# Side-chain changes in a nanobody against a LuxR-family regulator

A proline set within a helix, flanked by leucines and close to acidic residues, marks the site examined here. The target was a two-component transcriptional regulator of the LuxR family from Erythrobacter sp. EC-HK427, and the binder was a 122-residue nanobody. All structures and changes in binding came from computational prediction rather than measurement.

Target sequence: MEGDTTSAARIVVIEDDAPTRAAFCAAITRDPQLALAGAAGDHDEALPLIVAGEYDVLLVDINLGTRKSFDLIELSRANHEARIMVISVLGDEDSVISAIEAGADGYILKDGAFADLGQPIAQVLAGEAPISPGVARHLLRRFQPSTMAGSDAESVALSRRERQVLTEFARGASYKEVARKFDISLHTVGDYVKTLYRKLQVNSRGAAVNKALKAGMIEL

Starting nanobody: QVQLVETGGGLVQAGGSLRLSCAASGNISRFNAMGWYRQAPGKQRELVAAIIRTGRIYYADSVQGRFTISRDNAKNAVYLQMNSLTPEDTAVYFCNAFRVRRGANPEQDFYWGQGTQVTVSS

Here is the predicted structure of the unmutated complex.
Amino acid sequence: MEGDTTSAARIVVIEDDAPTRAAFCAAITRDPQLALAGAAGDHDEALPLIVAGEYDVLLVDINLGTRKSFDLIELSRANHEARIMVISVLGDEDSVISAIEAGADGYILKDGAFADLGQPIAQVLAGEAPISPGVARHLLRRFQPSTMAGSDAESVALSRRERQVLTEFARGASYKEVARKFDISLHTVGDYVKTLYRKLQVNSRGAAVNKALKAGMIEL
Amino acid sequence: QVQLVETGGGLVQAGGSLRLSCAASGNISRFNAMGWYRQAPGKQRELVAAIIRTGRIYYADSVQGRFTISRDNAKNAVYLQMNSLTPEDTAVYFCNAFRVRRGANPEQDFYWGQGTQVTVSS
């Protein structure tokens, strides 16, 4: 049985810049919790790797020479349970939104040294969504307030504190900032988030903010 | 070193059918994936259909319901049955086989055939 107890996560790297690709592969190989499952520098090489589907995380850049990787992200999402993490120099709204719509689970900017890929990979495997702060702002702007009246909104009562917490998230606050502002623990912030998601029947911060704004439950 | 030879291409009228065959020089059960790709003039190569070692099958949206991929391990061959062909299916069709060899630094082998021309006239 190949259930190695180190449970090395199998990583496929899709990156057209050869020095960067080599650096990512070396970082993966050095980490005992990770195993390199394959690497590709262009779309033609990436397709067979993704078709085979023998990986736990797809680490992919948006630009692959003359093509974008959105169709590769879609292929992976549609056919495999693997996590998909984008690492790219592109931080513009269109690139970010297109990647998330294609199925990316995380989006990290190439904005400096990549000394440790293990942490963001571990986060995405744990079900977190590692997103660079500049990228997160684009997601929040996508969910700008709508003119929808509350007539279609679900009849859900948020407590005063629940509305306050969600409003701060809509303004771009982190969990730590919310905890500090309301003088509560990070665990308590997490409990509010779980309650908000349950009450609004959503599974993301962006969806929670959008639904609450459309229903008039919060205002910015 | 594995060789892949595609056969079955040719000229066909719209609405017609063709069957492509990909014969491999070695045991195809060891490949992680095998499939058909195509490249039309002036276009990038695209995936058409694939079958992975577990038997799971993928089809591109543009061919779903018209094309059928199959494999015969005893004959070391992969087939593509193409029905209801249209001029947009005109392309060179390539067979691909992909294998990852295990090791401290796993090695990837991409095997491509030379391609077979499919031309669909209106």

Residues are numbered sequentially along each chain, not by an antibody scheme. In the starting model, the binder's CDR3 loop lay against target Pro48 and Leu49 and reached the strand containing Ala39. CDR1 and CDR2 met target Val51, Ala52 and Glu54, with CDR2 extending to Asn79. Each change below was made to the binder, on the best design so far.

## Design 1: Arg99→Leu

Arg99, in CDR3, had no steady contact with the target. Given leucine there, the model expected diminished binding, and the change was dropped. Leu99 made no steady contact either, while binder Arg56 stopped packing against target Asn79. Any effect was probably indirect, perhaps through loop shape or the lost charge.

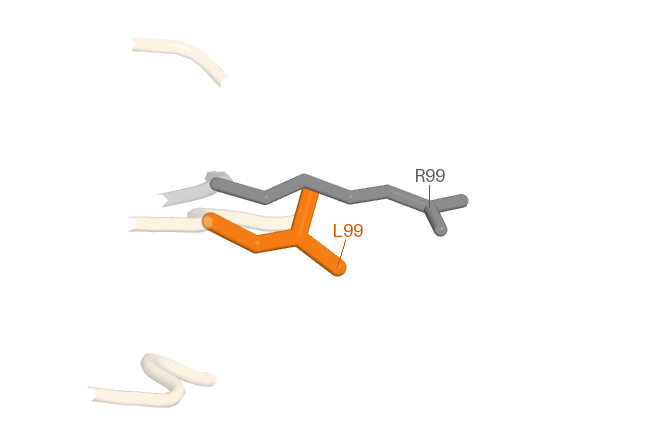
Arg99→Leu, with the old side chain gray and the new one orange; target residues are blue in the close-ups, but none is near enough to appear here. These views use one predicted model apiece and draw its polar contacts as dashes; the text counts only contacts that most of the models share.

## Design 2: Asn105→Pro

Asn105, also in CDR3, only grazed target Thr29. Predicted affinity was roughly maintained, and the starting design was retained. Pro105 brushed target Leu36 instead, and binder Asn96 came to rest on target Pro48. This peripheral position apparently tolerated a more rigid backbone without benefiting from it.

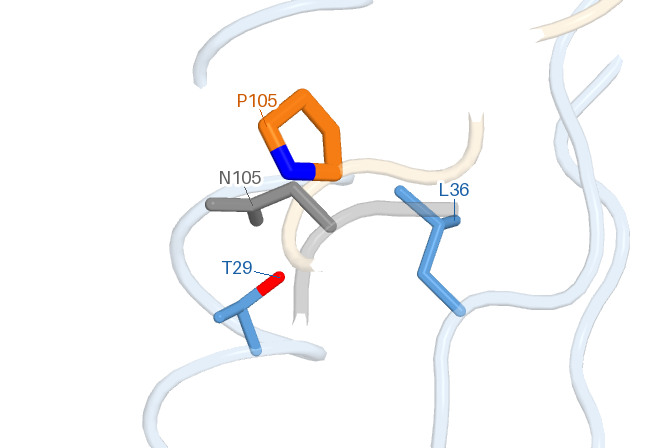
Asn105→Pro beside target Thr29 and Leu36.

## Design 3: Phe110→Thr

The ring of Phe110, in CDR3, lay against target Glu45 and Pro48. Edited to threonine, the binder was predicted to bind far less strongly. The model could no longer place it reliably on the target. Aromatic rings stack well on proline, and the small, polar threonine probably could not cover the same surface.

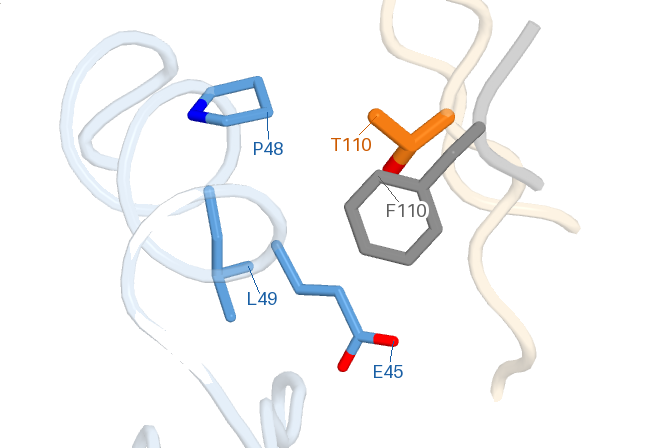
Phe110→Thr with target Glu45, Pro48 and Leu49.

## Design 4: Gln108→Leu + Phe110→Lys

Gln108, in CDR3, touched target Gly38 and Leu49 and hydrogen-bonded to the backbone of Ala39, while Phe110 covered Glu45 and Pro48. The variant was expected to fall far short of the best design so far. No dependable binding arrangement emerged. Leucine cannot form a side-chain hydrogen bond, and lysine lacks a flat face for the proline, so either change could have been responsible.

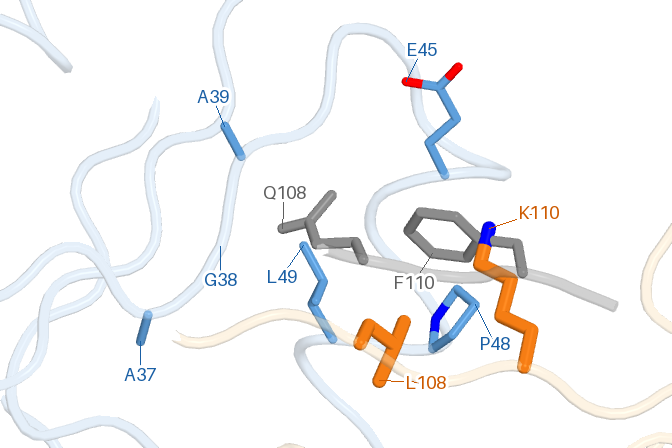
Gln108→Leu + Phe110→Lys near target Gly38, Ala39, Glu45, Pro48 and Leu49.

## Design 5: Arg56→Asn

Arg56, in CDR2, rested on target Asn79 and hydrogen-bonded to its backbone. With asparagine in its place, the model expected greatly diminished binding. The position of the nanobody became uncertain. Asparagine can also donate hydrogen bonds, but it is shorter and neutral, which suggests that arginine's reach or charge mattered.

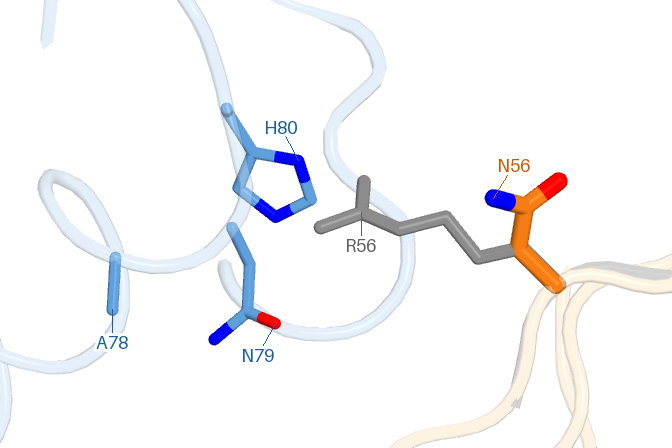
Arg56→Asn, superimposed on the earlier design's pose, with target Ala78, Asn79 and His80.

## Design 6: Arg53→Ser + Phe110→Asp

Arg53, in CDR2, formed a salt bridge with target Glu54, and Phe110 sat on Glu45 and Pro48. Computed affinity worsened sharply, and no convincing complex was obtained. Aspartate removed the ring and would have brought a negative charge near target Glu45, a plausible cause. This pair alone could not show what losing the salt bridge contributed.

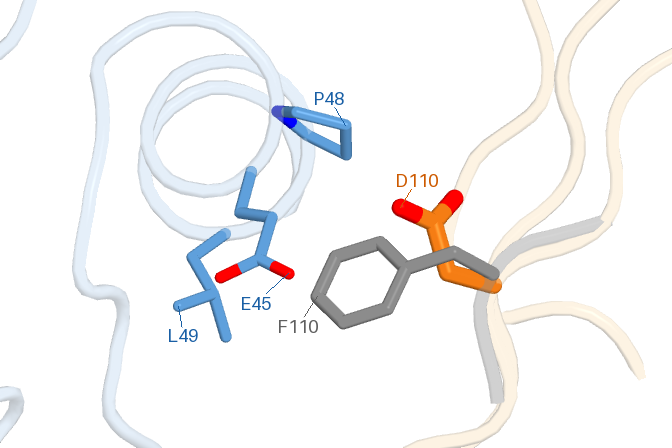
Phe110→Asp, overlaid on the earlier design's pose, with target Glu45, Pro48 and Leu49.

## Design 7: Pro106→Glu + Gln108→Arg

Within CDR3, Pro106 lay against target Leu36, and Gln108 bonded to the Ala39 backbone beside Gly38 and Leu49. With both replaced, the binder was predicted to bind much less strongly. The model found no trustworthy placement. Glutamate may have loosened the loop and suited the leucine poorly, or arginine may have been too long for glutamine's place; the two effects were not separated.

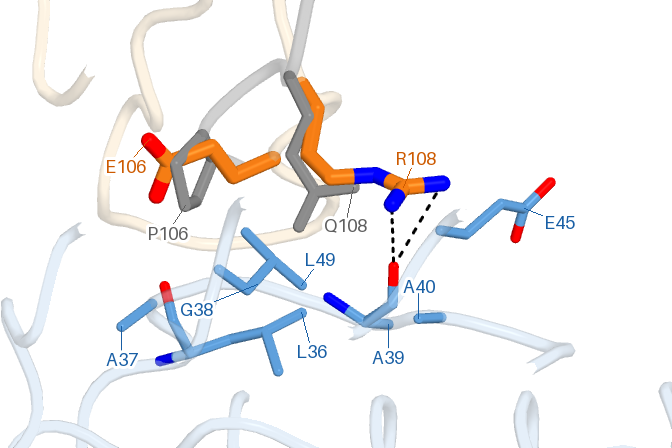
Pro106→Glu + Gln108→Arg near target Leu36, Gly38, Ala39 and Leu49.

## Design 8: Gln108→Gly

This change removed the side chain that linked CDR3 to target Gly38, Ala39 and Leu49. The variant was expected to bind far more weakly than the best design so far, still the starting sequence. Gly108 had no lasting target contact, and binder Arg56 no longer packed on target Asn79. Binder Glu107 gained a salt bridge to target Arg21, which evidently did not compensate. Glutamine probably anchored the loop to the strand, and glycine may also have added flexibility.

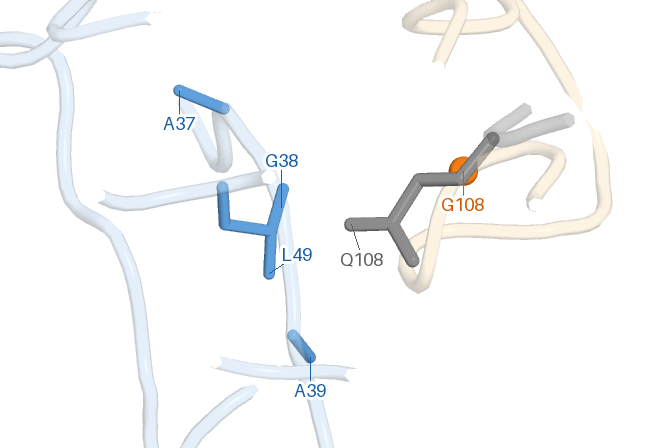
Gln108→Gly with target Ala37, Gly38, Ala39 and Leu49.

## Design 9: Ile52→Thr + Arg53→Ser

In CDR2, Ile52 packed against target Val51 and Ala52, and Arg53 paired with target Glu54. Given both changes, the model expected improved binding, and this became the best design so far. Thr52 and Ser53 only skimmed those same partners, and binder Arg56 lost its packing on target Asn79. These thinner contacts did not explain the gain, although smaller side chains may have let the loop settle more comfortably. Neither change could be credited alone. The salt bridge was nevertheless dispensable here, which pointed to Asp110 as the likelier problem in design 6.

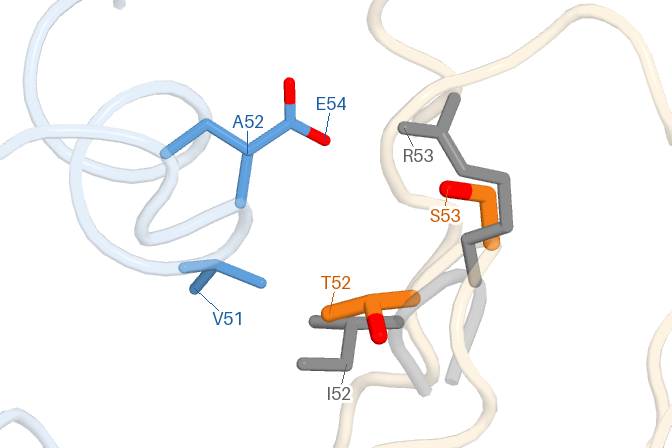
Ile52→Thr + Arg53→Ser facing target Val51, Ala52 and Glu54.

## Design 10: Ala104→Lys + Phe110→Arg

Ala104, in CDR3, made only glancing contact with target Thr29, whereas Phe110 lay on Glu45 and Pro48. Predicted affinity fell steeply relative to design 9. The complex could not be modelled with confidence. Arginine might in principle pair with target Glu45, but every variant lacking Phe110 had fared similarly, so loss of the ring was the simplest explanation. A contribution from Lys104 could not be excluded.

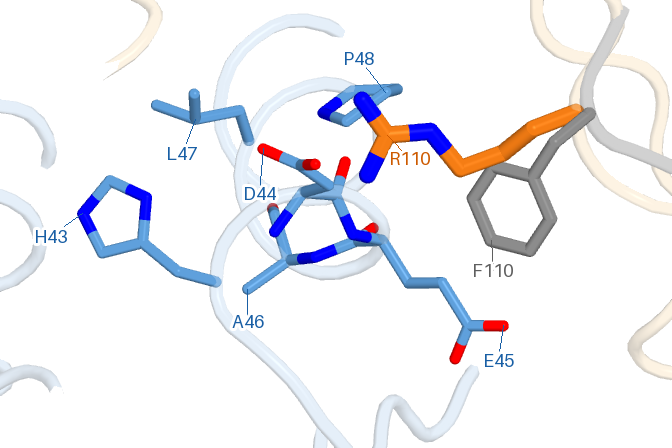
Phe110→Arg, placed on the earlier design's pose, with target Asp44, Glu45, Leu47 and Pro48.

## Design 11: Phe98→Leu

Phe98, in CDR3, spanned target Pro48, Leu49 and Ala52. With leucine there, the binder was predicted to bind more strongly, and the change was carried forward with Thr52 and Ser53. Leu98 kept Pro48 and Leu49 but no longer reached Ala52.

Elsewhere, binder Asn32 packed against target Glu54, and binder Arg56 gained a hydrogen bond to the backbone of target Val51. Binder Tyr58 shifted from target Val51 and His80 to Leu75, and binder Gln108 lost contact with target Gly38. A smaller hydrophobic side chain may have preserved the useful packing while letting its neighbours seat better.

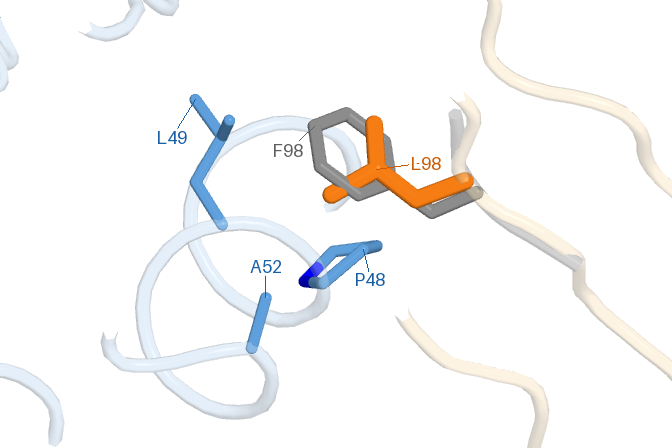
Phe98→Leu against target Pro48, Leu49 and Ala52.

## Design 12: Ala50→Leu

Ala50, at the start of CDR2, touched target Val51. The leucine variant was expected to fall well short of design 11. Leu50 reached target Pro48 as well as Val51, binder Thr52 met target Ala52, and binder Tyr37 moved from target Leu47 to Asp44, bonding to its backbone. However, binder Asn32 and Ala33 lost their packing on target Glu54 and Ala52, respectively. The added bulk probably acted as a wedge, pushing CDR1 away.

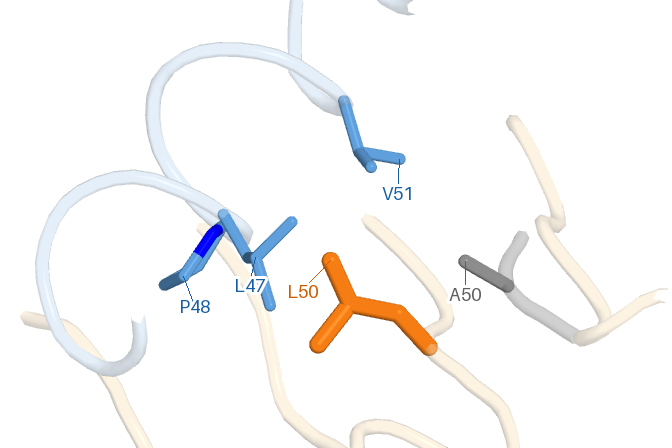
Ala50→Leu with target Leu47, Pro48 and Val51.

## Design 13: Arg56→Tyr + Leu98→Gly

Arg56 now hydrogen-bonded to the backbone of target Val51 and Ala52, and Leu98 covered Pro48 and Leu49. For the double change, the model expected severely diminished binding. It gave no reliable docking arrangement. Tyrosine could hardly reproduce arginine's several donor groups, and glycine would leave the hydrophobic patch uncovered. Either loss might have sufficed.

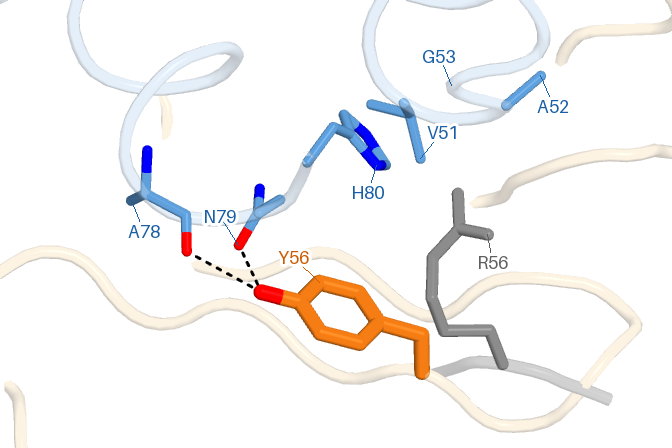
Arg56→Tyr near target Val51, Ala52, Asn79 and His80.

## Design 14: Ala33→Val + Gln108→Asn

Ala33, in CDR1, rested on target Ala52, and Gln108 still bonded to the Ala39 backbone. Modelled affinity was much worse, and both changes were discarded. Val33 touched target Pro48 as well as Ala52, and binder Pro106 reached target Ala39, but Asn108 held no steady contact. Binder Asn32 and Leu47 also lost their packing on target Glu54 and Leu75, respectively. Asparagine, one methylene shorter than glutamine, probably could not reach the strand, although crowding by valine may have contributed.

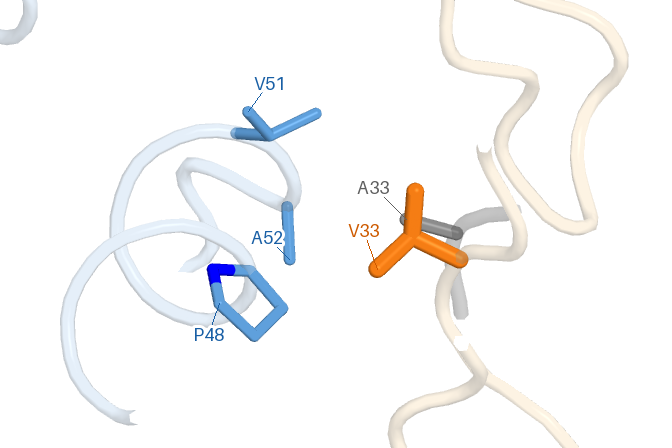
Ala33→Val beside target Pro48, Val51 and Ala52.

## The resulting nanobody

Design 11 was the best overall, carrying Ile52→Thr + Arg53→Ser + Phe98→Leu. It was predicted to bind far better than the starting design, and its interface was modelled with confidence.

Final nanobody: QVQLVETGGGLVQAGGSLRLSCAASGNISRFNAMGWYRQAPGKQRELVAAITSTGRIYYADSVQGRFTISRDNAKNAVYLQMNSLTPEDTAVYFCNALRVRRGANPEQDFYWGQGTQVTVSS

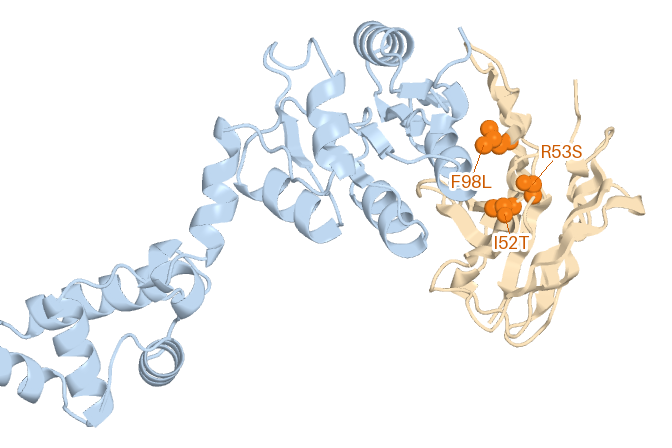
The final complex, with the target pale blue, the binder pale orange and the side chains that differ from the start shown as orange spheres.

## What the predictions favored at this site

The predictions favored hydrophobic cover for target Pro48 and Leu49, supplied by phenylalanine at binder position 110 and by leucine, in preference to phenylalanine, at 98. Around this core they favored long polar side chains that reached the target's backbone: Gln108 to Ala39, and Arg56 to Val51 and Ala52. Compact residues suited the surface facing target Val51, Ala52 and Glu54, namely alanine at binder position 50, possibly at 33, and the Thr52 and Ser53 pair.

The final model also placed binder Tyr37, Leu47 and Tyr58 against the target's Leu47, Val51 and Leu75, and binder Arg45 in a salt bridge with target Asp44, but these positions were never varied.

The predictions argued against polar or charged replacements for Phe110, shortening Gln108 or Arg56, adding bulk at position 50, and placing leucine at 99. Extra contacts were no guarantee of improvement: all three changes carried forward made a side chain smaller.